Scientist: The target is a Clan AA aspartic protease from the TACK group: MLKLKIRVCKESRCAEVLGIANSGFIGEEPEILLPQNIVRFVLGEEFSTILVERVLADGSKILMPKSVEVLDVYAVAEDRVVGPVQSHAYVSSGGLTLLNDKLLSGLRISIIDPGEGLWCFRDELGLKVRKGY

The starting nanobody, numbered sequentially along its chain, is: EVQLVESGGGLVQPGGSLRLSCTASGMISGLQFMGWYRQAPGNQRELAATILNEGLIRYADSVKGRFTISRDKNTVYLQMNSLKPEDTAVYYCHLLVVTRRGEQLHYWGQGTQVTVSS

The two are predicted to dock like this:
Amino acid sequence: MLKLKIRVCKESRCAEVLGIANSGFIGEEPEILLPQNIVRFVLGEEFSTILVERVLADGSKILMPKSVEVLDVYAVAEDRVVGPVQSHAYVSSGGLTLLNDKLLSGLRISIIDPGEGLWCFRDELGLKVRKGY
Amino acid sequence: EVQLVESGGGLVQPGGSLRLSCTASGMISGLQFMGWYRQAPGNQRELAATILNEGLIRYADSVKGRFTISRDKNTVYLQMNSLKPEDTAVYYCHLLVVTRRGEQLHYWGQGTQVTVSS
């Protein structure tokens, strides 16, 4: 499992969380699944959402709240911070943070070995390997 | 000790092709990036292409569509097509090994000259 330190911000309100990078979460634009308490802190207690239909792996369909506003998302490493990438948030009833494929691409993240938690930024491929959390 | 032996460089006309090969002697367990960096006179060494084991590949923007990297066990190949005078450089084989203890070990070949001249 690859977990990355992620900073999510709206204006001056920021939170840092560990996000799962290899969940199979895909979309047409940058998207992040966040716990409700994190979204409330960053976007405010009464943030606006729309319901979006998502198809699960077993073919079943669910409705998920998706933020109307975008968040600024950053990848935070020991020696650098990459971002922002503007992303909508899906609100999780659980405690997980998931990064979709377009968000990972925007953050210039390369997954090297997801089982060992190895990754790098795109400009580091072949030169530096980082370990996730 | 790991050693890298390059071959396949030479003189070619613009639009021509060359195929570089590099064989790593020695066995090191772990993740391995093998690839090619190039250095023209007066410039810094820059990536041309790299491949993780036999999967993840990266090319420099300046060579995309013209160069193809491939790997067979301990040998990496760089097929260079549609060569331009700007590709003139010493090409160095490079190996990055990530050991099970997390060490990142870099190895470099001696380099092979590629000259593209009309």

Colleague: None of these binders has been made or tested; all structures and binding effects are predictions.

Scientist: Is serine in place of the binder's Val98, in CDR3, a predicted upgrade or downgrade?

Colleague: An upgrade, and this variant becomes the reference for comparison. Serine is smaller and more polar, but both side chains rest against the target's Val129, so the contacts don't explain the gain.

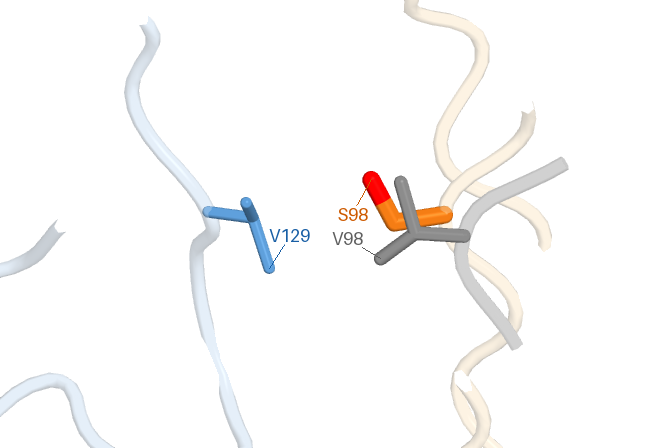
Serine in place of Val98 beside Val129, with the old side chain gray, the new one orange and target residues blue. The close-ups each come from a single predicted structure, whose polar contacts are dashed; a bond that most other predictions lack is treated as absent in the text.

Scientist: Do phenylalanine in place of Leu31, glycine in place of Leu56 and leucine in place of Ile57 make predicted binding better or worse?

Colleague: Far worse, with no reliable pose. In the reference, Leu31 in CDR1 meets the target's Ile112, while the two CDR2 residues only graze the target. The ring may crowd Ile112, or glycine may loosen CDR2; the effects can't be separated.

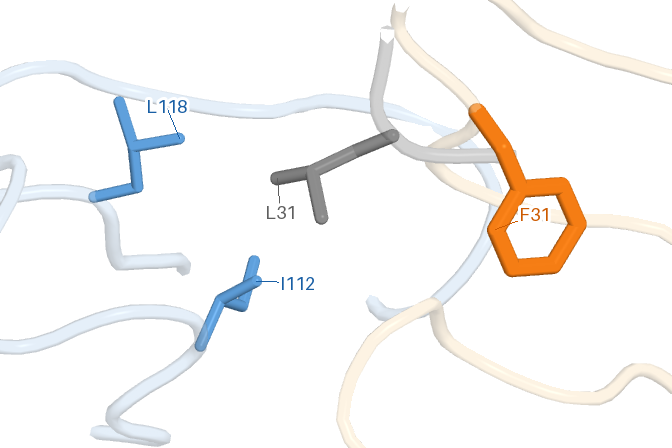
Phenylalanine in place of Leu31, overlaid on the reference pose near the target's Ile112 and Leu118.

Scientist: Is the target predicted to be bound less tightly with valine in place of Leu56, threonine in place of Ile57 and histidine in place of Arg58?

Colleague: Yes, much less tightly, and the placement is uncertain. Arg58 in CDR2 lies along the target's Asp123 and Leu125 and hydrogen-bonds to the Asp123 backbone. Histidine may fall short of that bond, though either neighboring swap could contribute.

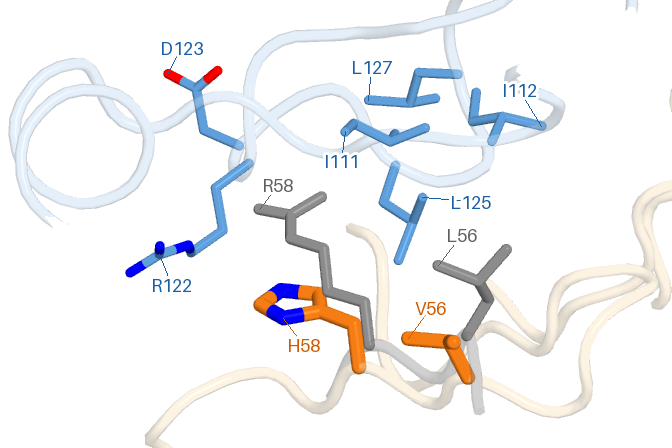
Histidine in place of Arg58 and valine in place of Leu56, overlaid on the reference pose near the target's Ile112, Asp123 and Leu125.

Scientist: Do valine in place of Leu31, isoleucine in place of Phe33 and asparagine in place of Gln104 help or harm predicted binding?

Colleague: They help, and all carry forward. Val31 keeps the target's Ile112 and adds Asp113 and Leu118. Ile33 keeps Leu125 but gives up Ile112 and Gly126, while Asn104 preserves the hydrogen bond to the Val129 backbone.

Elsewhere, the binder's framework Tyr37 gains a hydrogen bond to the target's Gly126 backbone, Thr50 meets Leu125, and Leu52 meets Ile112. Smaller side chains may let the surfaces settle closer, but no single swap can take the credit.

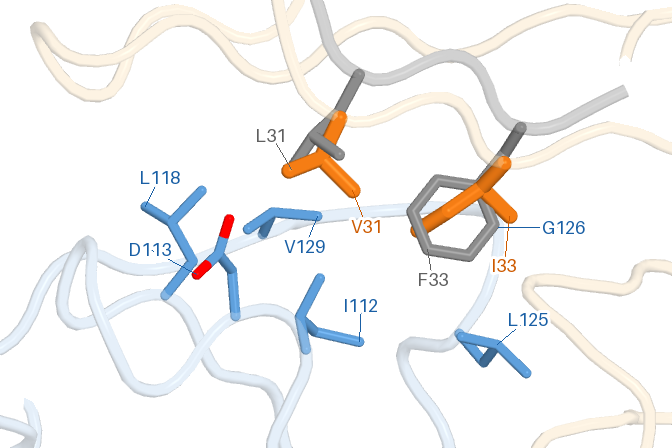
Isoleucine in place of Phe33 and valine in place of Leu31, near the target's Ile112, Asp113, Leu118 and Leu125.

Scientist: Does arginine in place of Asn104 undermine the reference's predicted binding?

Colleague: Yes, severely, leaving no trustworthy pose. Both glutamine and asparagine at this CDR3 position bond to the target's Val129 backbone. Arginine may fit that geometry poorly, and it brings positive charge near the target's Lys128.

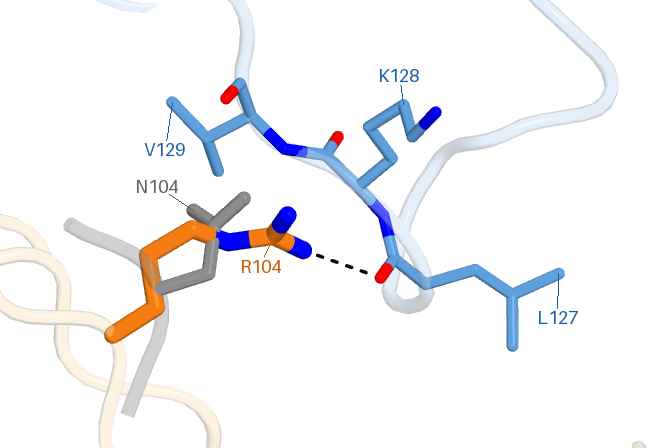
Arginine in place of Asn104, near the target's Leu127, Lys128 and Val129.

Scientist: What would you expect from histidine in place of Arg100, also in CDR3?

Colleague: Roughly unchanged binding, so the reference stays. Histidine loses the salt bridge to the target's Glu116 but still touches it, and its backbone still bonds to Lys131. The charge pairing seems to add little.

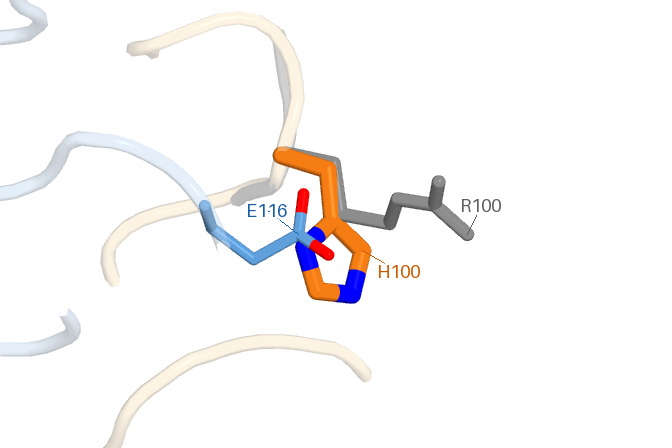
Histidine in place of Arg100, beside the target's Glu116.

Scientist: Is leucine in place of Thr50 a predicted upgrade or downgrade?

Colleague: A large downgrade, without a dependable pose. Thr50 in CDR2 sits against the target's Leu125 and Gly126. A greasier residue might seem to suit that loop, but there may be no room for leucine.

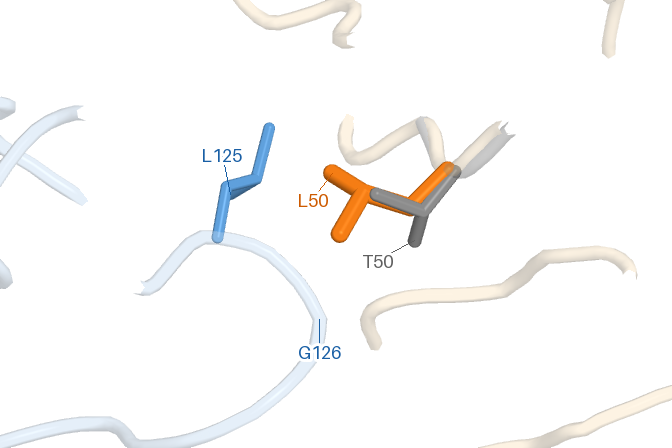
Leucine in place of Thr50, overlaid on the reference pose by the target's Leu125 and Gly126.

Scientist: With glutamate in place of Ile57, phenylalanine in place of Leu96 and isoleucine in place of Asn104, is predicted binding better or worse?

Colleague: Far worse, and no clear pose emerges. Ile57 only brushes the target's Leu125, but Leu96 in CDR3 lies across Gly126, Leu127 and Lys128, where a ring might not fit. Isoleucine's side chain also can't replace Asn104's hydrogen bond. Any of the swaps could matter.

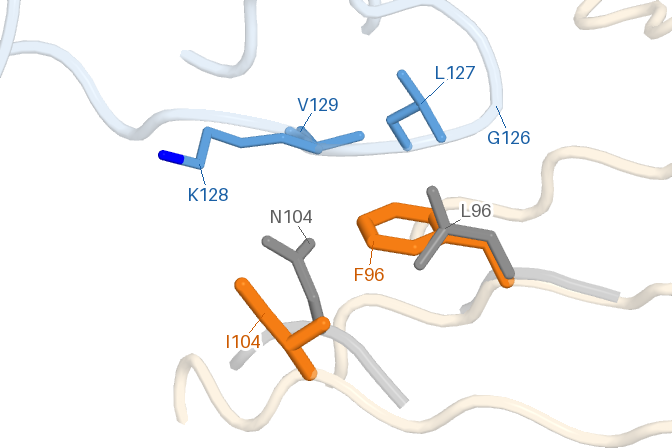
Phenylalanine in place of Leu96 and isoleucine in place of Asn104, overlaid on the reference pose along the target's Gly126 to Val129.

Scientist: Should we expect a looser hold on the target with methionine in place of Leu52?

Colleague: Yes, much looser, with no convincing placement. Leu52 in CDR2 nestles against the target's Ile112. Methionine is hydrophobic too, but longer and unbranched, so shape probably matters here.

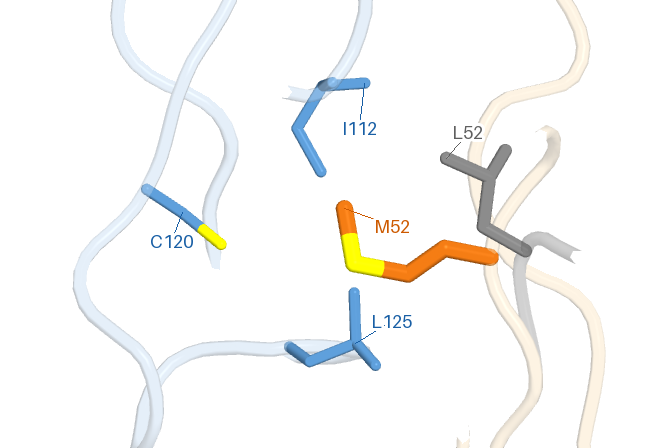
Methionine in place of Leu52, overlaid on the reference pose near the target's Ile112, Cys120 and Leu125.

Scientist: Do isoleucine in place of Val31, asparagine in place of Leu96 and asparagine in place of Thr99 help or harm predicted binding?

Colleague: They harm it greatly, and the pose is unresolved. Val31 covers the target's Ile112, Asp113 and Leu118, while Thr99 only skims Leu118. Replacing Leu96 with a polar amide may spoil its packing around the target's Leu127, though this variant doesn't isolate that.

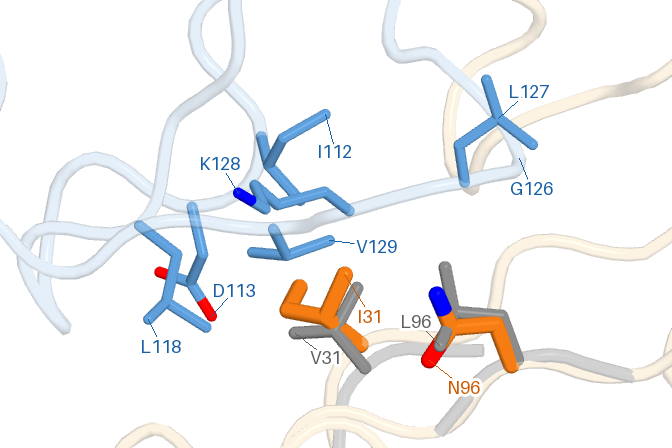
Isoleucine in place of Val31 and asparagine in place of Leu96, overlaid on the reference pose near the target's Ile112, Leu118 and Leu127.

Scientist: Does methionine in place of Arg58 undermine predicted binding?

Colleague: Yes, it does. Methionine still touches the target's Leu125, but loses contact with Asp123 and the hydrogen bonds to both residues' backbones. The binder's Val31 also slips off Ile112. Arginine's polar tip appears to anchor the binder in a way that a nonpolar chain can't.

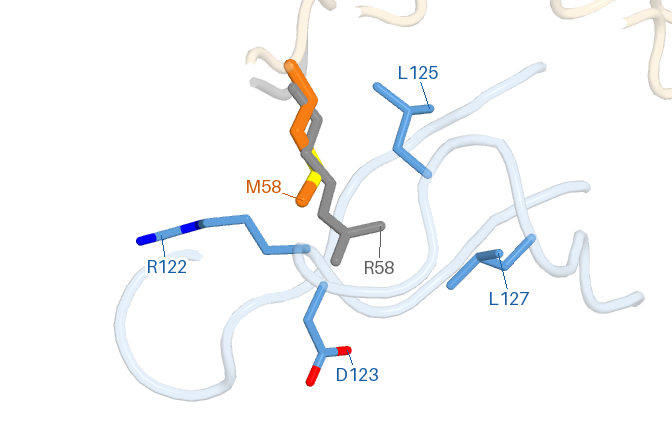
Methionine in place of Arg58, near the target's Arg122, Asp123, Leu125 and Leu127.

Scientist: What would you expect from methionine in place of Leu56?

Colleague: About the same binding, so leucine stays. Either side chain touches the target's Ser110 and Leu125, suggesting that this spot accommodates a flexible hydrophobic substitute.

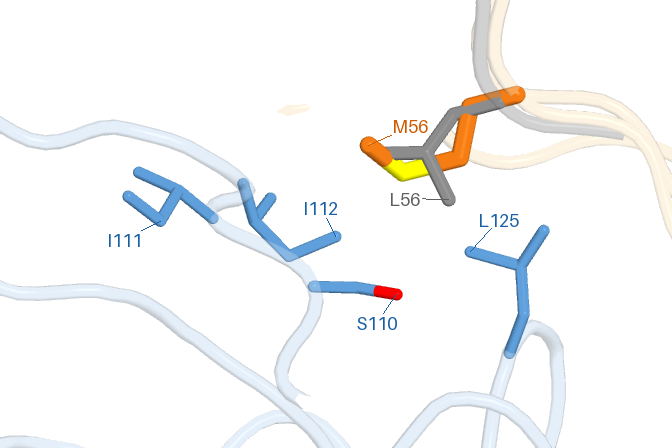
Methionine in place of Leu56, near the target's Ser110, Ile111, Ile112 and Leu125.

Scientist: Is serine in place of Arg100 a predicted upgrade or downgrade?

Colleague: Neither; it's a sideways move, and arginine stays. Serine loses the target's Glu116 entirely, keeping just its own backbone bond to Lys131. As with histidine, the salt bridge looks dispensable.

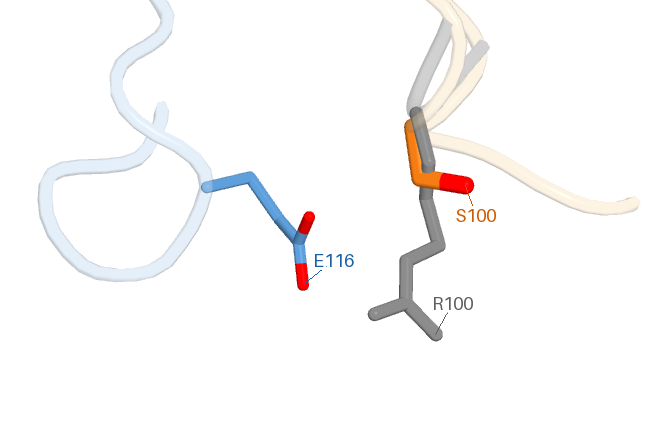
Serine in place of Arg100, near the target's Glu116.

Scientist: Do glycine in place of Ile33, isoleucine in place of Leu56 and glycine in place of Asn104 leave predicted binding better or worse?

Colleague: Far worse, with no credible pose. The glycines remove side chains that meet the target's Leu125 and Val129, and may make CDR1 and CDR3 floppier. The effect of reshaping position 56 can't be separated from theirs.

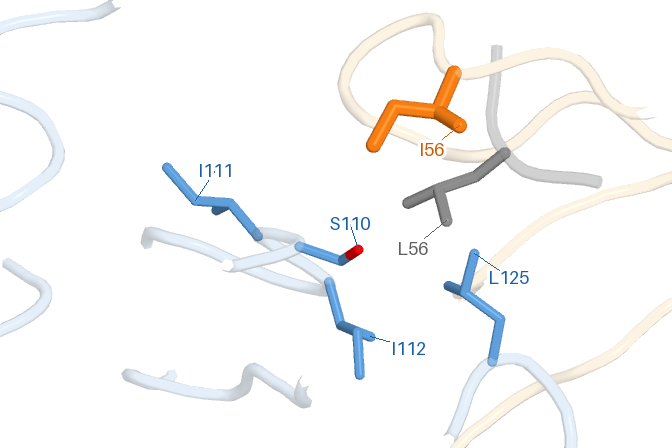
Isoleucine in place of Leu56, near the target's Ser110, Ile111, Ile112 and Leu125.

Scientist: Is binding predicted to be less tight with proline in place of Thr50, asparagine in place of Leu56 and serine in place of Arg100?

Colleague: Yes, far less tight, and the placement is unreliable. Ser100 alone makes little difference, so suspicion falls on the others. Proline may distort the binder's strand beneath the target's Leu125 and Gly126, and asparagine gives up hydrophobic contact with Leu125.

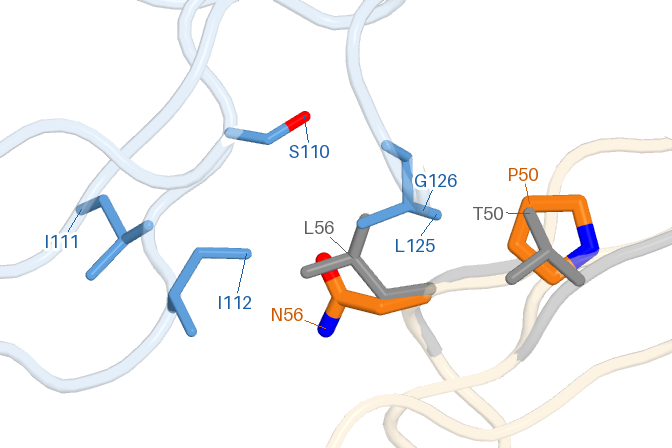
Proline in place of Thr50 and asparagine in place of Leu56, near the target's Ser110, Leu125 and Gly126.

Scientist: Does leucine in place of Ile33 help or harm predicted binding?

Colleague: It harms it badly, and no firm pose remains. Ile33 leans on the target's Leu125, and leucine differs only in its branching. Shape may matter, but the starting design accommodates phenylalanine here, so the contacts don't explain so large a loss.

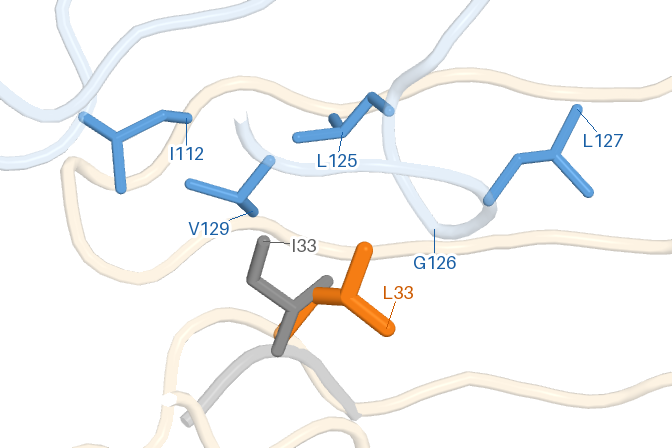
Leucine in place of Ile33, overlaid on the reference pose near the target's Ile112, Leu125 and Gly126.

Scientist: Does proline in place of Val31 undermine the reference's predicted binding?

Colleague: No, it builds on it and becomes the new reference. Proline keeps the contacts with the target's Ile112, Asp113 and Leu118. In CDR3, Leu96 now reaches the target's Val129, Ser98 reaches Leu118, and Asn104 reaches Lys128, although Arg100 loses its backbone bond to Lys131. Proline's ring may steady CDR1 and help the neighboring loop seat.

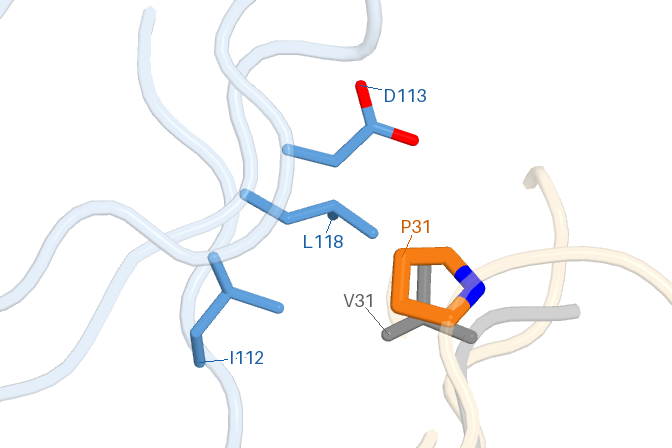
Proline in place of Val31, against the target's Ile112, Asp113 and Leu118.

Scientist: Which design comes out best overall?

Colleague: That one, carrying Pro31, Ile33, Ser98 and Asn104. It is predicted to bind far better than the start, though confidence in its interface is only moderate: EVQLVESGGGLVQPGGSLRLSCTASGMISGPQIMGWYRQAPGNQRELAATILNEGLIRYADSVKGRFTISRDKNTVYLQMNSLKPEDTAVYYCHLLVSTRRGENLHYWGQGTQVTVSS

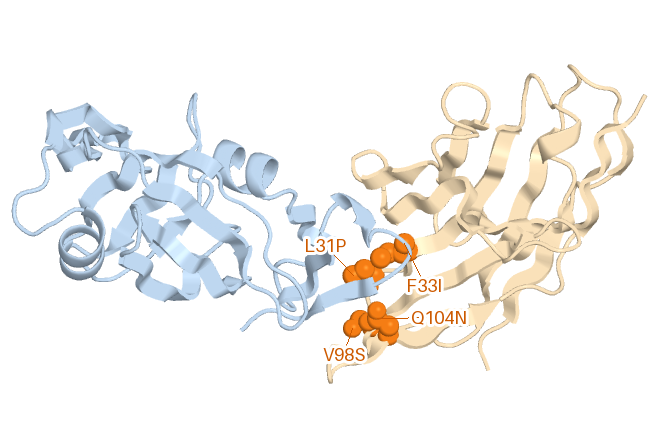
The final complex, with the target pale blue, the binder pale orange and side chains that differ from the start as orange spheres.

Scientist: So what does this target want from a binder?

Colleague: The predictions favor compact side chains against its largely hydrophobic surface, held by hydrogen bonds to its backbone. On the binder, that means proline at 31 and leucine at 52 against the target's Ile112, and isoleucine at 33 and threonine at 50 against Leu125. Leucine at 96 covers the target's Gly126 to Val129, with a small serine at 98 beside Leu118 and Val129.

The favored polar anchors are the binder's Arg58 to the Asp123 and Leu125 backbones, Tyr37 to Gly126, and an amide at 104 to Val129. Position 56 accepts leucine or methionine, and position 100 doesn't need its charge.

The predictions argue against more bulk at 50, arginine at 104 and losing the polar tip at 58. Even conservative swaps deserve caution, since leucine at 33 and methionine at 52 each sharply weaken modelled binding.